The target is the copper chaperone CopZ from Bacillales.

Target sequence: MTKQIQLQVSGMSCQSCVKSVTESAMALDGVENVDVSLEGGSVEIAFDESKTDMGSIAEAIEEQGYEVGMFQE

Starting binder sequence: PSSREIDRAIEEIAAVMRGIAPKLARVMRRNLREAARRARRRLSDREILEALRIILERAREEERRVSPGDQRAKERAFMEVMRLVRRLLMQ

This is the structural model for those sequences.
């Protein structure tokens, strides 16, 4: 079942940051869509709950050097 | 209440979250620190600490209810605690 979440991400200052976040999240099996708002500092992610989870997605983004904050459904 | 008491309460909540959803505990800690920082514009330190104690109690309730093998329940527990953070600190 596909779930959509929105999370706040700090440290994104340019379009190369958007690409890095998008690529790191999309690399996870089960992530279906990633939509980054540089201006809003937020990332919307659609993912298959049977393949991945919110924690794994957060870890992937943080490994690139960004800070994950508020989660919303 | 002092900033140390607030920090201590935040760390206690994060410790509970490490037992529930270890990959998300740092996110919870970060959210709590940011929410408390912003809340100082509208709330006293006493009010912030009171809110944090309510959040901690809820986190402990969620910890007692979640089975170790139920990943979906763990994530629901995280989101319930996060909703309470938003309600009490992010008005």
């Amino acid at each position: 079942m596909t779930k959509q979440i929105q999370l706040q991400v700090s440290g994104m200052s340019c379009q190369s940051c958007v690409k890095s976040v998008t690529e790191s999240a999309m690399a996870l099996d089960g992530v279906e869509n990633v939509d980054v708002s540089l201006e809003g500092g937020s990332v919307e992610i659609a993912f298959d709950e049977s393949k991945t989870d919110m924690g794994s997605i957060a870890e992937a983004i943080e490994e690139q050097g960004y800070e994950v904050g508020m989660f919303q459904e | 209440p002092s900033s140390r008491e607030i920090d201590r309460a935040i760390e206690e909540i994060a410790a509970v979250m490490r037992g529930i959803a270890p990959k998300l505990a740092r996110v919870m800690r970060r959210n709590l620190r940011e929410a408390a920082r912003r809340a100082r514009r509208r709330l006293s330190d006493r009010e912030i600490l009171e809110a944090l104690r309510i959040i901690l109690e809820r986190a402990r309730e969620e910890e007692r209810r979640v089975s170790p093998g139920d990943q979906r329940a763990k994530e629901r527990a995280f989101m319930e605690v996060m909703r309470l953070v938003r309600r009490l600190l992010m008005q």

All structures and binding effects described here are computed, not measured.

## Candidate 1: positions 9 and 19

Neither A9 nor G19, in the binder's first helix, keeps a steady contact with the target. What comes of swapping A to L at position 9 and G to R at position 19?

Prediction: The modelled interface is essentially unchanged, and the starting design stays. The larger side chains make no lasting contact either, which probably explains it.

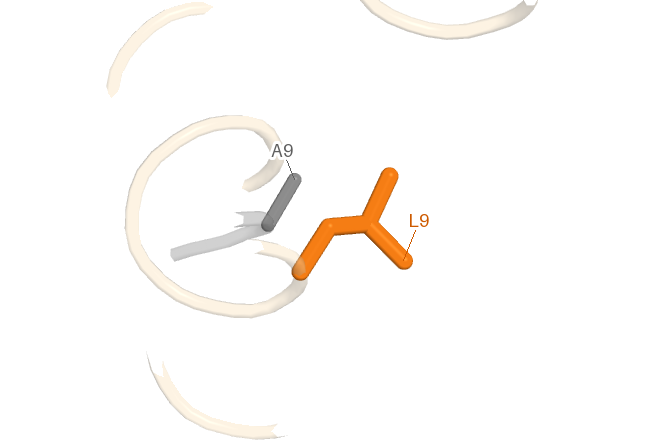
A to L at position 9, with no target residue near enough to draw; close-ups show old side chains gray, new ones orange and target residues blue. Only one of the repeated predictions is pictured each time, with dashes for its possible hydrogen bonds; a bond that most other predictions lack is treated as absent in the text.

## Candidate 2: position 78

Binder F78, in helix 4, rests against target F71. Does F to I at position 78 make a difference?

Prediction: Binding is expected to stay about the same, and the swap is set aside. I78 leans on target M54 instead, binder M82 picks up target F71, and binder V27 loses target G69. These hydrophobic rearrangements may cancel out.

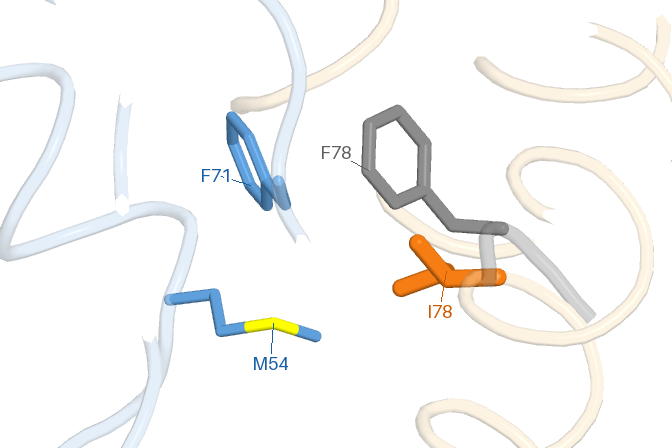
F to I at position 78, with target M54 and F71.

## Candidate 3: positions 30 and 75

Binder R30, in helix 2, forms salt bridges with target E62 and E67 and hydrogen-bonds to the V68 backbone. Binder E75, in helix 4, touches target D53 and M54 and hydrogen-bonds to the M54 backbone, close to the like charges of E49 and D53. How does R to Y at position 30 fare with E to K at position 75?

Prediction: The pair is predicted to destabilize the complex. No reliable binding arrangement emerges. Tyrosine cannot form salt bridges, but either swap could be responsible.

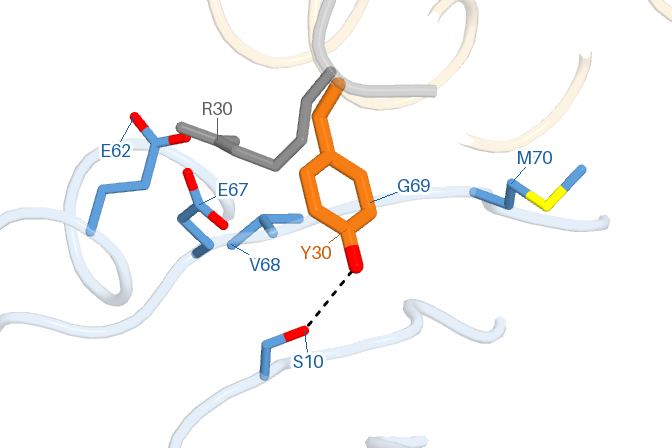
R to Y at position 30, near target E62, E67 and V68.

## Candidate 4: positions 30 and 75

The same charged binder residues still face target E62 and E67, and D53 and M54, respectively. What about R to Y at position 30 with E to Y at position 75?

Prediction: This candidate is predicted to bind more weakly, with its placement uncertain. Replacing both polar anchors with rings may be too disruptive, though their effects cannot be separated.

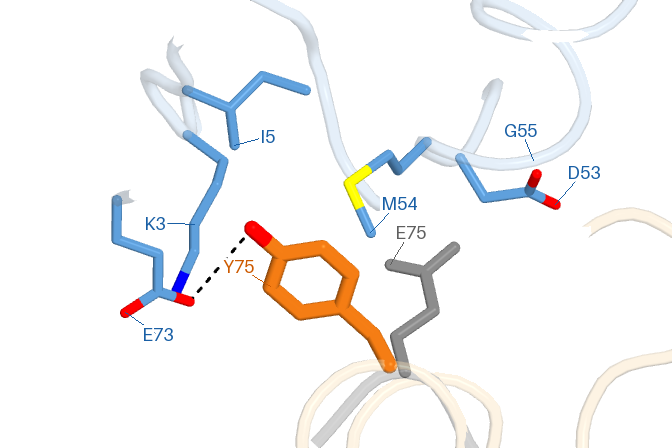
E to Y at position 75, near target K3, D53 and M54.

## Candidate 5: positions 23 and 27

In binder helix 2, K23 lies against target G55 and E59 and hydrogen-bonds to S56, while V27 sits on target V68, G69 and F71. What follows from K to L at position 23 and V to H at position 27?

Prediction: The modelled interface deteriorates, leaving no dependable pose. Leucine cannot make lysine's hydrogen bond, and histidine brings polar bulk to a hydrophobic patch; either might matter.

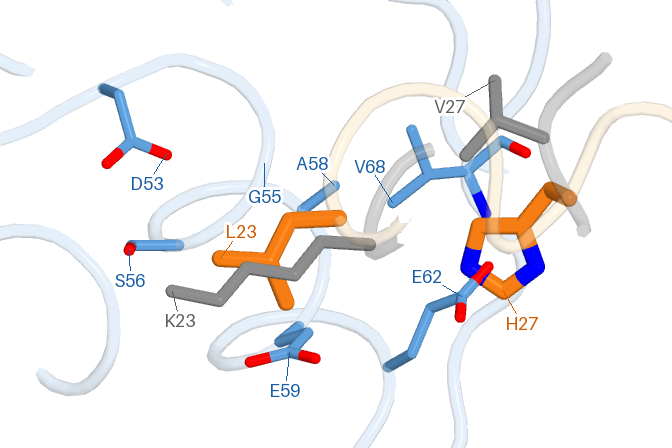
K to L at position 23 and V to H at position 27, laid onto the earlier pose near target S56, E59 and V68.

## Candidate 6: position 75

Binder E75 bonds to the target's M54 backbone beside acidic E49 and D53. What does E to K at position 75 do alone?

Prediction: It is predicted to destabilize the complex, and the binder finds no convincing position. Opposite charges look attractive, but lysine cannot accept a backbone hydrogen bond, which may count for more.

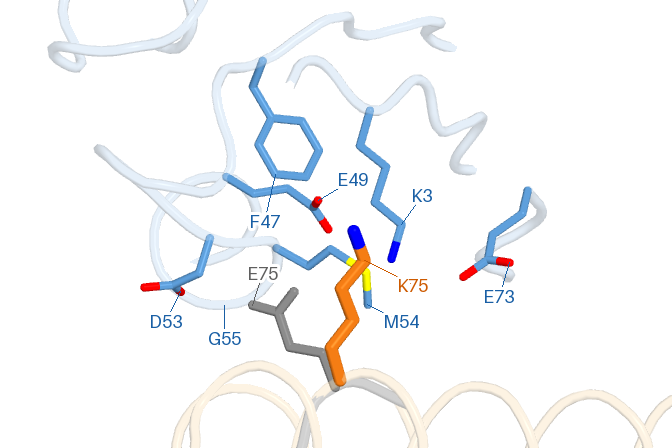
E to K at position 75, laid onto the earlier pose near target E49, D53 and M54.

## Candidate 7: position 75

Binder E75 still lies on target D53 and M54. How does E to D at position 75, keeping the charge on a shorter side chain, compare?

Prediction: The modelled interface improves, making this the best design so far. D75 retains the M54 backbone bond and is no longer close to target E49, although binder N31 loses its bond to target G69. The shorter acid may hold its anchor with less repulsion.

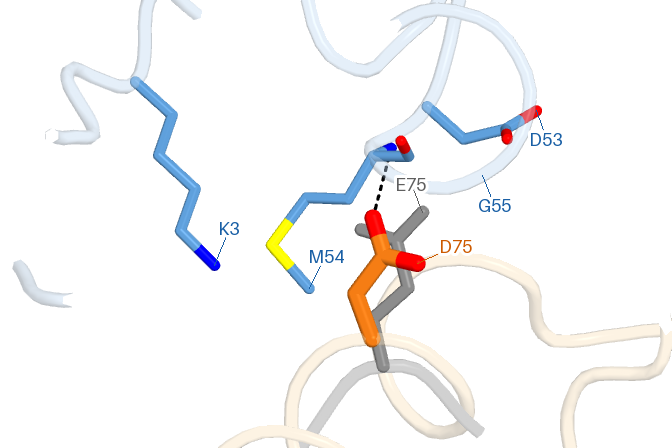
E to D at position 75, with target K3, D53, M54 and G55.

## Candidate 8: positions 23 and 75

Binder K23 hydrogen-bonds to target S56, and binder D75 to the target's M54 backbone. What happens with K to T at position 23 and D to N at position 75?

Prediction: The binder is predicted to bind far more weakly, without a trustworthy pose. Lost reach at 23 or lost charge at 75 could each contribute.

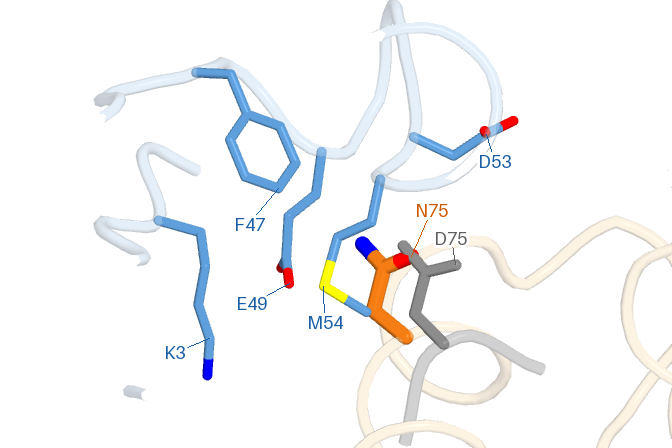
D to N at position 75, near target K3, D53 and M54.

## Candidate 9: position 79

From helix 4, binder M79 spans target M54, F71, Q72 and E73. What is the effect of M to T at position 79?

Prediction: The swap is predicted to destabilize the complex. T79 touches and hydrogen-bonds to target E73 but gives up the rest. Binder L24 also loses target F71, and binder M82 loses target M70. A polar bond apparently cannot replace methionine's broad packing.

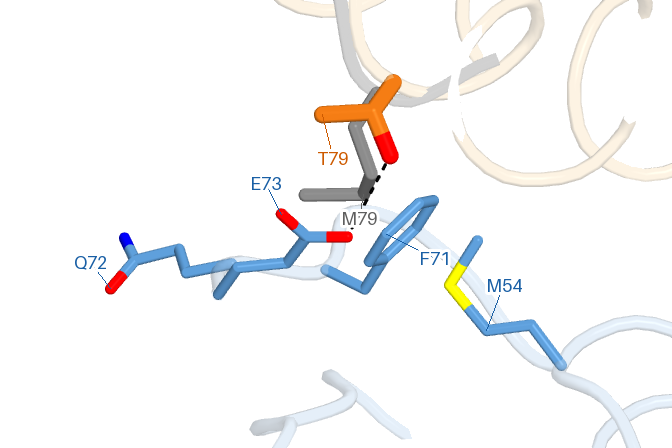
M to T at position 79, with target M54, F71, Q72 and E73.

## Candidate 10: positions 24 and 83

Binder L24, in helix 2, nestles against target M54, G55 and F71; binder R83, in helix 4, forms a salt bridge with target E73. How do L to Y at position 24 and R to H at position 83 fare?

Prediction: The modelled interface deteriorates sharply, and the pose becomes uncertain. Tyrosine may crowd leucine's site, or mostly neutral histidine may forfeit the salt bridge.

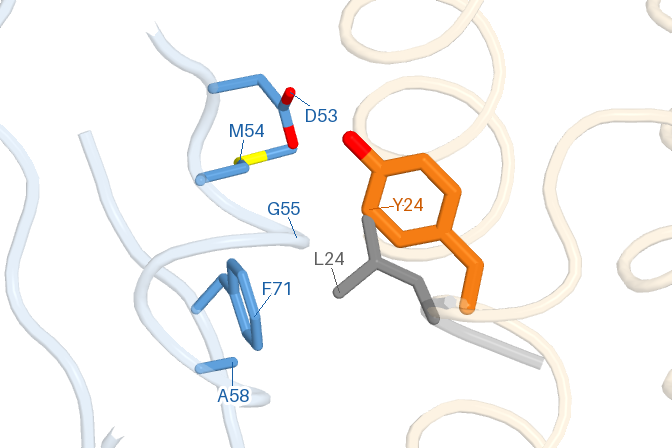
L to Y at position 24, near target M54, G55 and F71.

## Candidate 11: position 75

Binder D75 touches target M54 and bonds to its backbone, near D53. What does D to Y at position 75 bring?

Prediction: Much weaker binding is predicted, with no credible placement. A large ring probably fits poorly where a small acid meets the backbone.

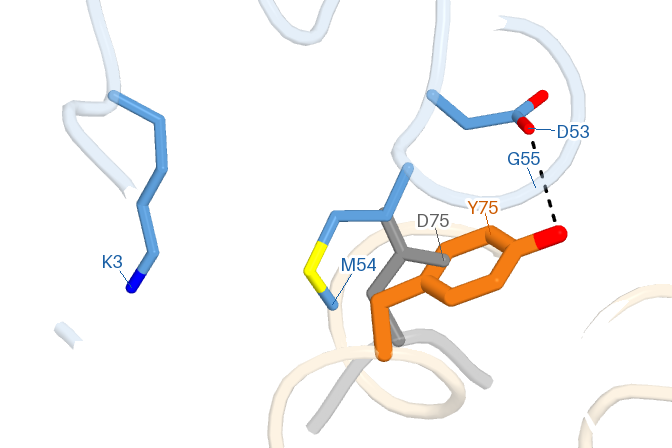
D to Y at position 75, near target D53, M54 and G55.

## Candidate 12: position 90

At the end of helix 4, binder M90 touches target M70. Does M to Q at position 90 matter?

Prediction: The modelled interface holds level, and the swap is not kept. Q90 only grazes target M70, suggesting that this contact contributes little.

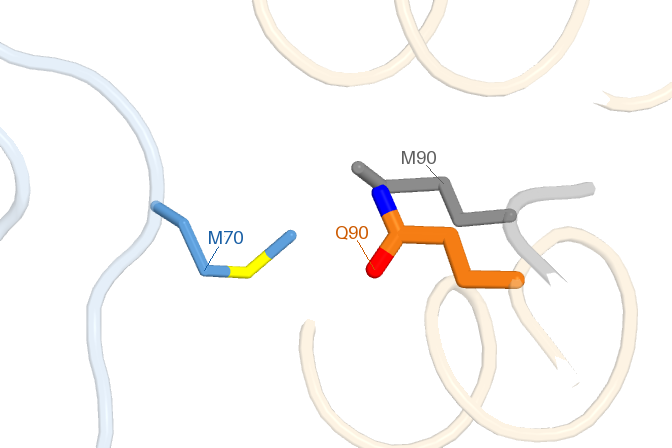
M to Q at position 90, with target M70.

## Candidate 13: positions 72 and 83

In binder helix 4, R72 forms a salt bridge with target E49, and R83 with target E73. What results from R to A at position 72 and R to K at position 83?

Prediction: Together they are predicted to stabilize the complex, and both enter the best design so far. A72 still touches target E49 without the salt bridge, while K83 keeps the bridge to target E73. The contacts do not explain the gain, and neither swap can be credited alone.

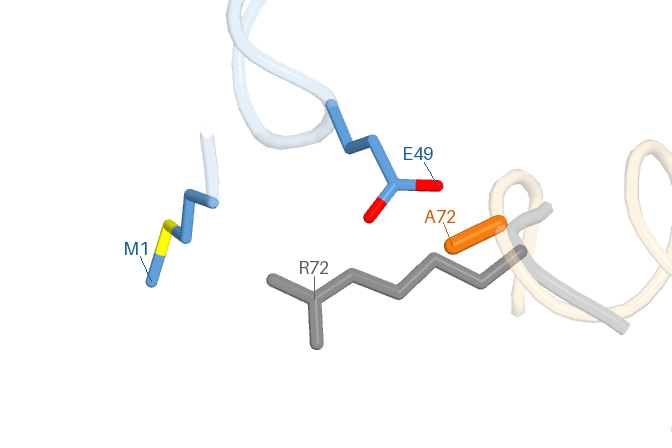
R to A at position 72, with target M1 and E49.

## Candidate 14: position 30

Binder R30 engages target E62, E67 and the V68 backbone. What happens with R to M at position 30, which is long but uncharged?

Prediction: The candidate is predicted to bind more weakly. M30 merely rests on target E67, so the lost salt bridges and hydrogen bond are the likely cause.

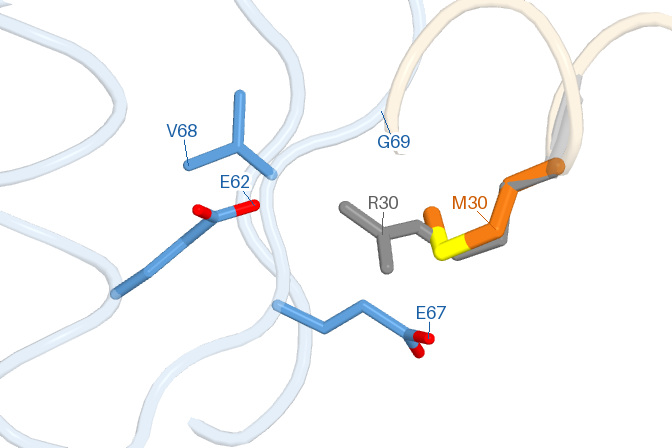
R to M at position 30, near target E62, E67 and V68.

## Candidate 15: position 75

Binder D75 now touches target D53 and M54, keeping its backbone bond. In this setting, how does D to E at position 75 compare?

Prediction: The modelled interface deteriorates. E75 makes the same contacts, but binder K23 and K83 lose salt bridges to target E59 and E73, and binder F78 loses target M54. The extra length may nudge the binder out of place.

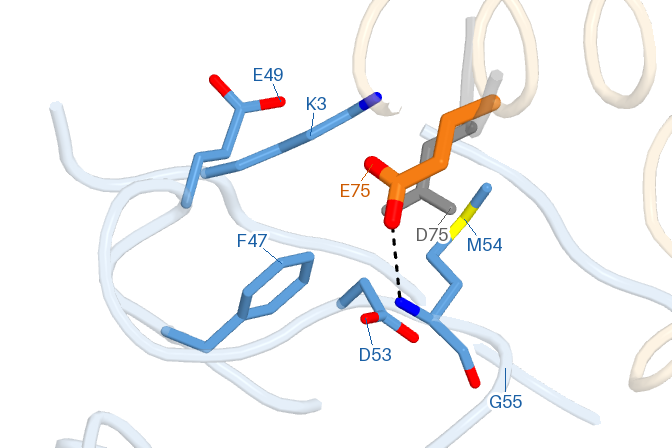
D to E at position 75, near target E49, D53 and M54.

## Candidate 16: positions 23 and 82

Binder K23 contacts target G55 and S56 and pairs with E59; binder M82, in helix 4, lies on target M70. What comes of K to E at position 23 and M to Y at position 82?

Prediction: They are predicted to destabilize the complex severely, and no reliable pose remains. Glutamate may repel target E59, though tyrosine's bulk could also be responsible.

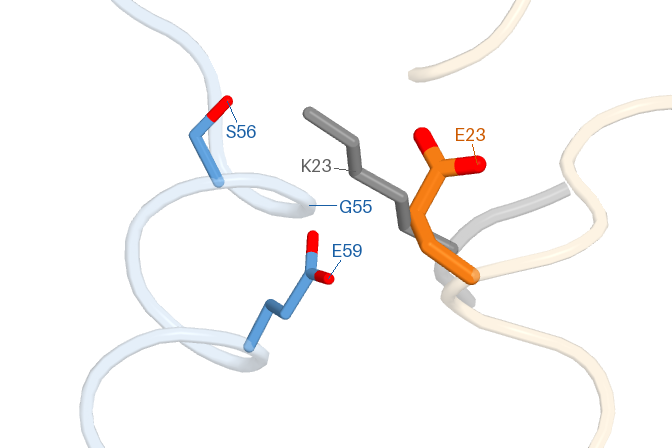
K to E at position 23, with target G55, S56 and E59.

## Candidate 17: position 30

Binder R30 still bridges target E62 and E67 and bonds to the V68 backbone. What does R to Y at position 30 do by itself?

Prediction: Weaker binding is predicted. Y30 lies against target E67 and G69 without arginine's polar bonds, and binder K83 loses its bridge to target E73. As with methionine, packing seems a poor substitute for charge.

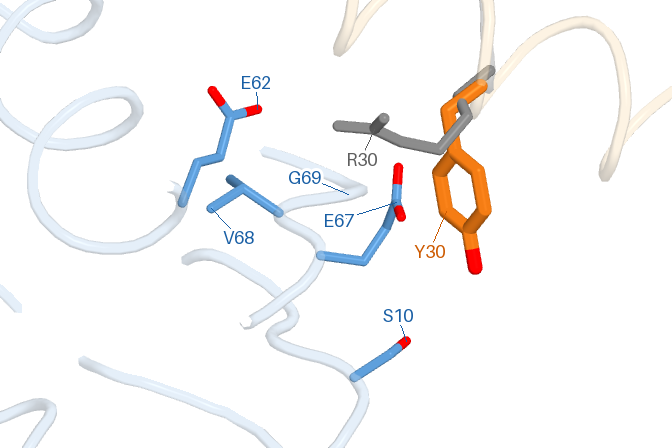
R to Y at position 30, near target E62, E67 and G69.

## Candidate 18: position 31

Binder N31, in helix 2, touches target G69 and M70 and hydrogen-bonds to their backbones. What is the effect of N to V at position 31?

Prediction: The modelled interface improves greatly, and the swap is kept. V31 covers the same residues without hydrogen bonds. A compact hydrophobic side chain may suit this strand better, since burying an amide costs it favorable contacts with water.

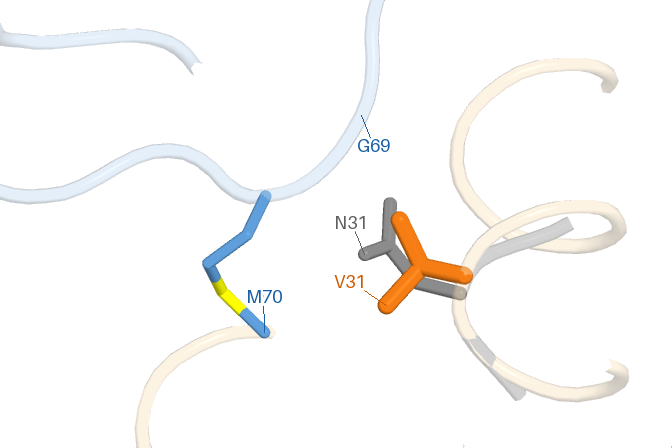
N to V at position 31, with target G69 and M70.

## What the predictions favor

The overall best is candidate 18, which carries V31, A72, D75 and K83 and is predicted to bind far more tightly than the starting design.

Final binder sequence: PSSREIDRAIEEIAAVMRGIAPKLARVMRRVLREAARRARRRLSDREILEALRIILERAREEERRVSPGDQAAKDRAFMEVMKLVRRLLMQ

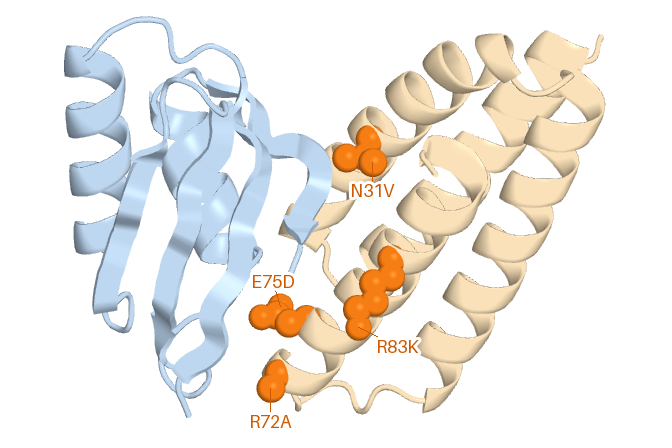
The final complex, with the target pale blue, the binder pale orange and side chains that differ from the start as orange spheres.

The predictions favor hydrophobic cover over target M54 and the strand from V68 to F71, supplied by binder L24, V27, V31, F78, M79 and M82. Valine at 31 and methionine at 79 have the most direct support, while 78 tolerates isoleucine and peripheral 90 tolerates glutamine.

Around that patch, they favor arginine at binder position 30 for target E62 and E67, and a short acid at 75 for the target's M54 backbone. Binder K23, facing target S56 and E59, looks worth keeping, though it is only ever swapped alongside another residue. The changes to avoid, by these predictions, are an uncharged side chain at 30, a longer, positive or aromatic one at 75, and a small polar one at 79.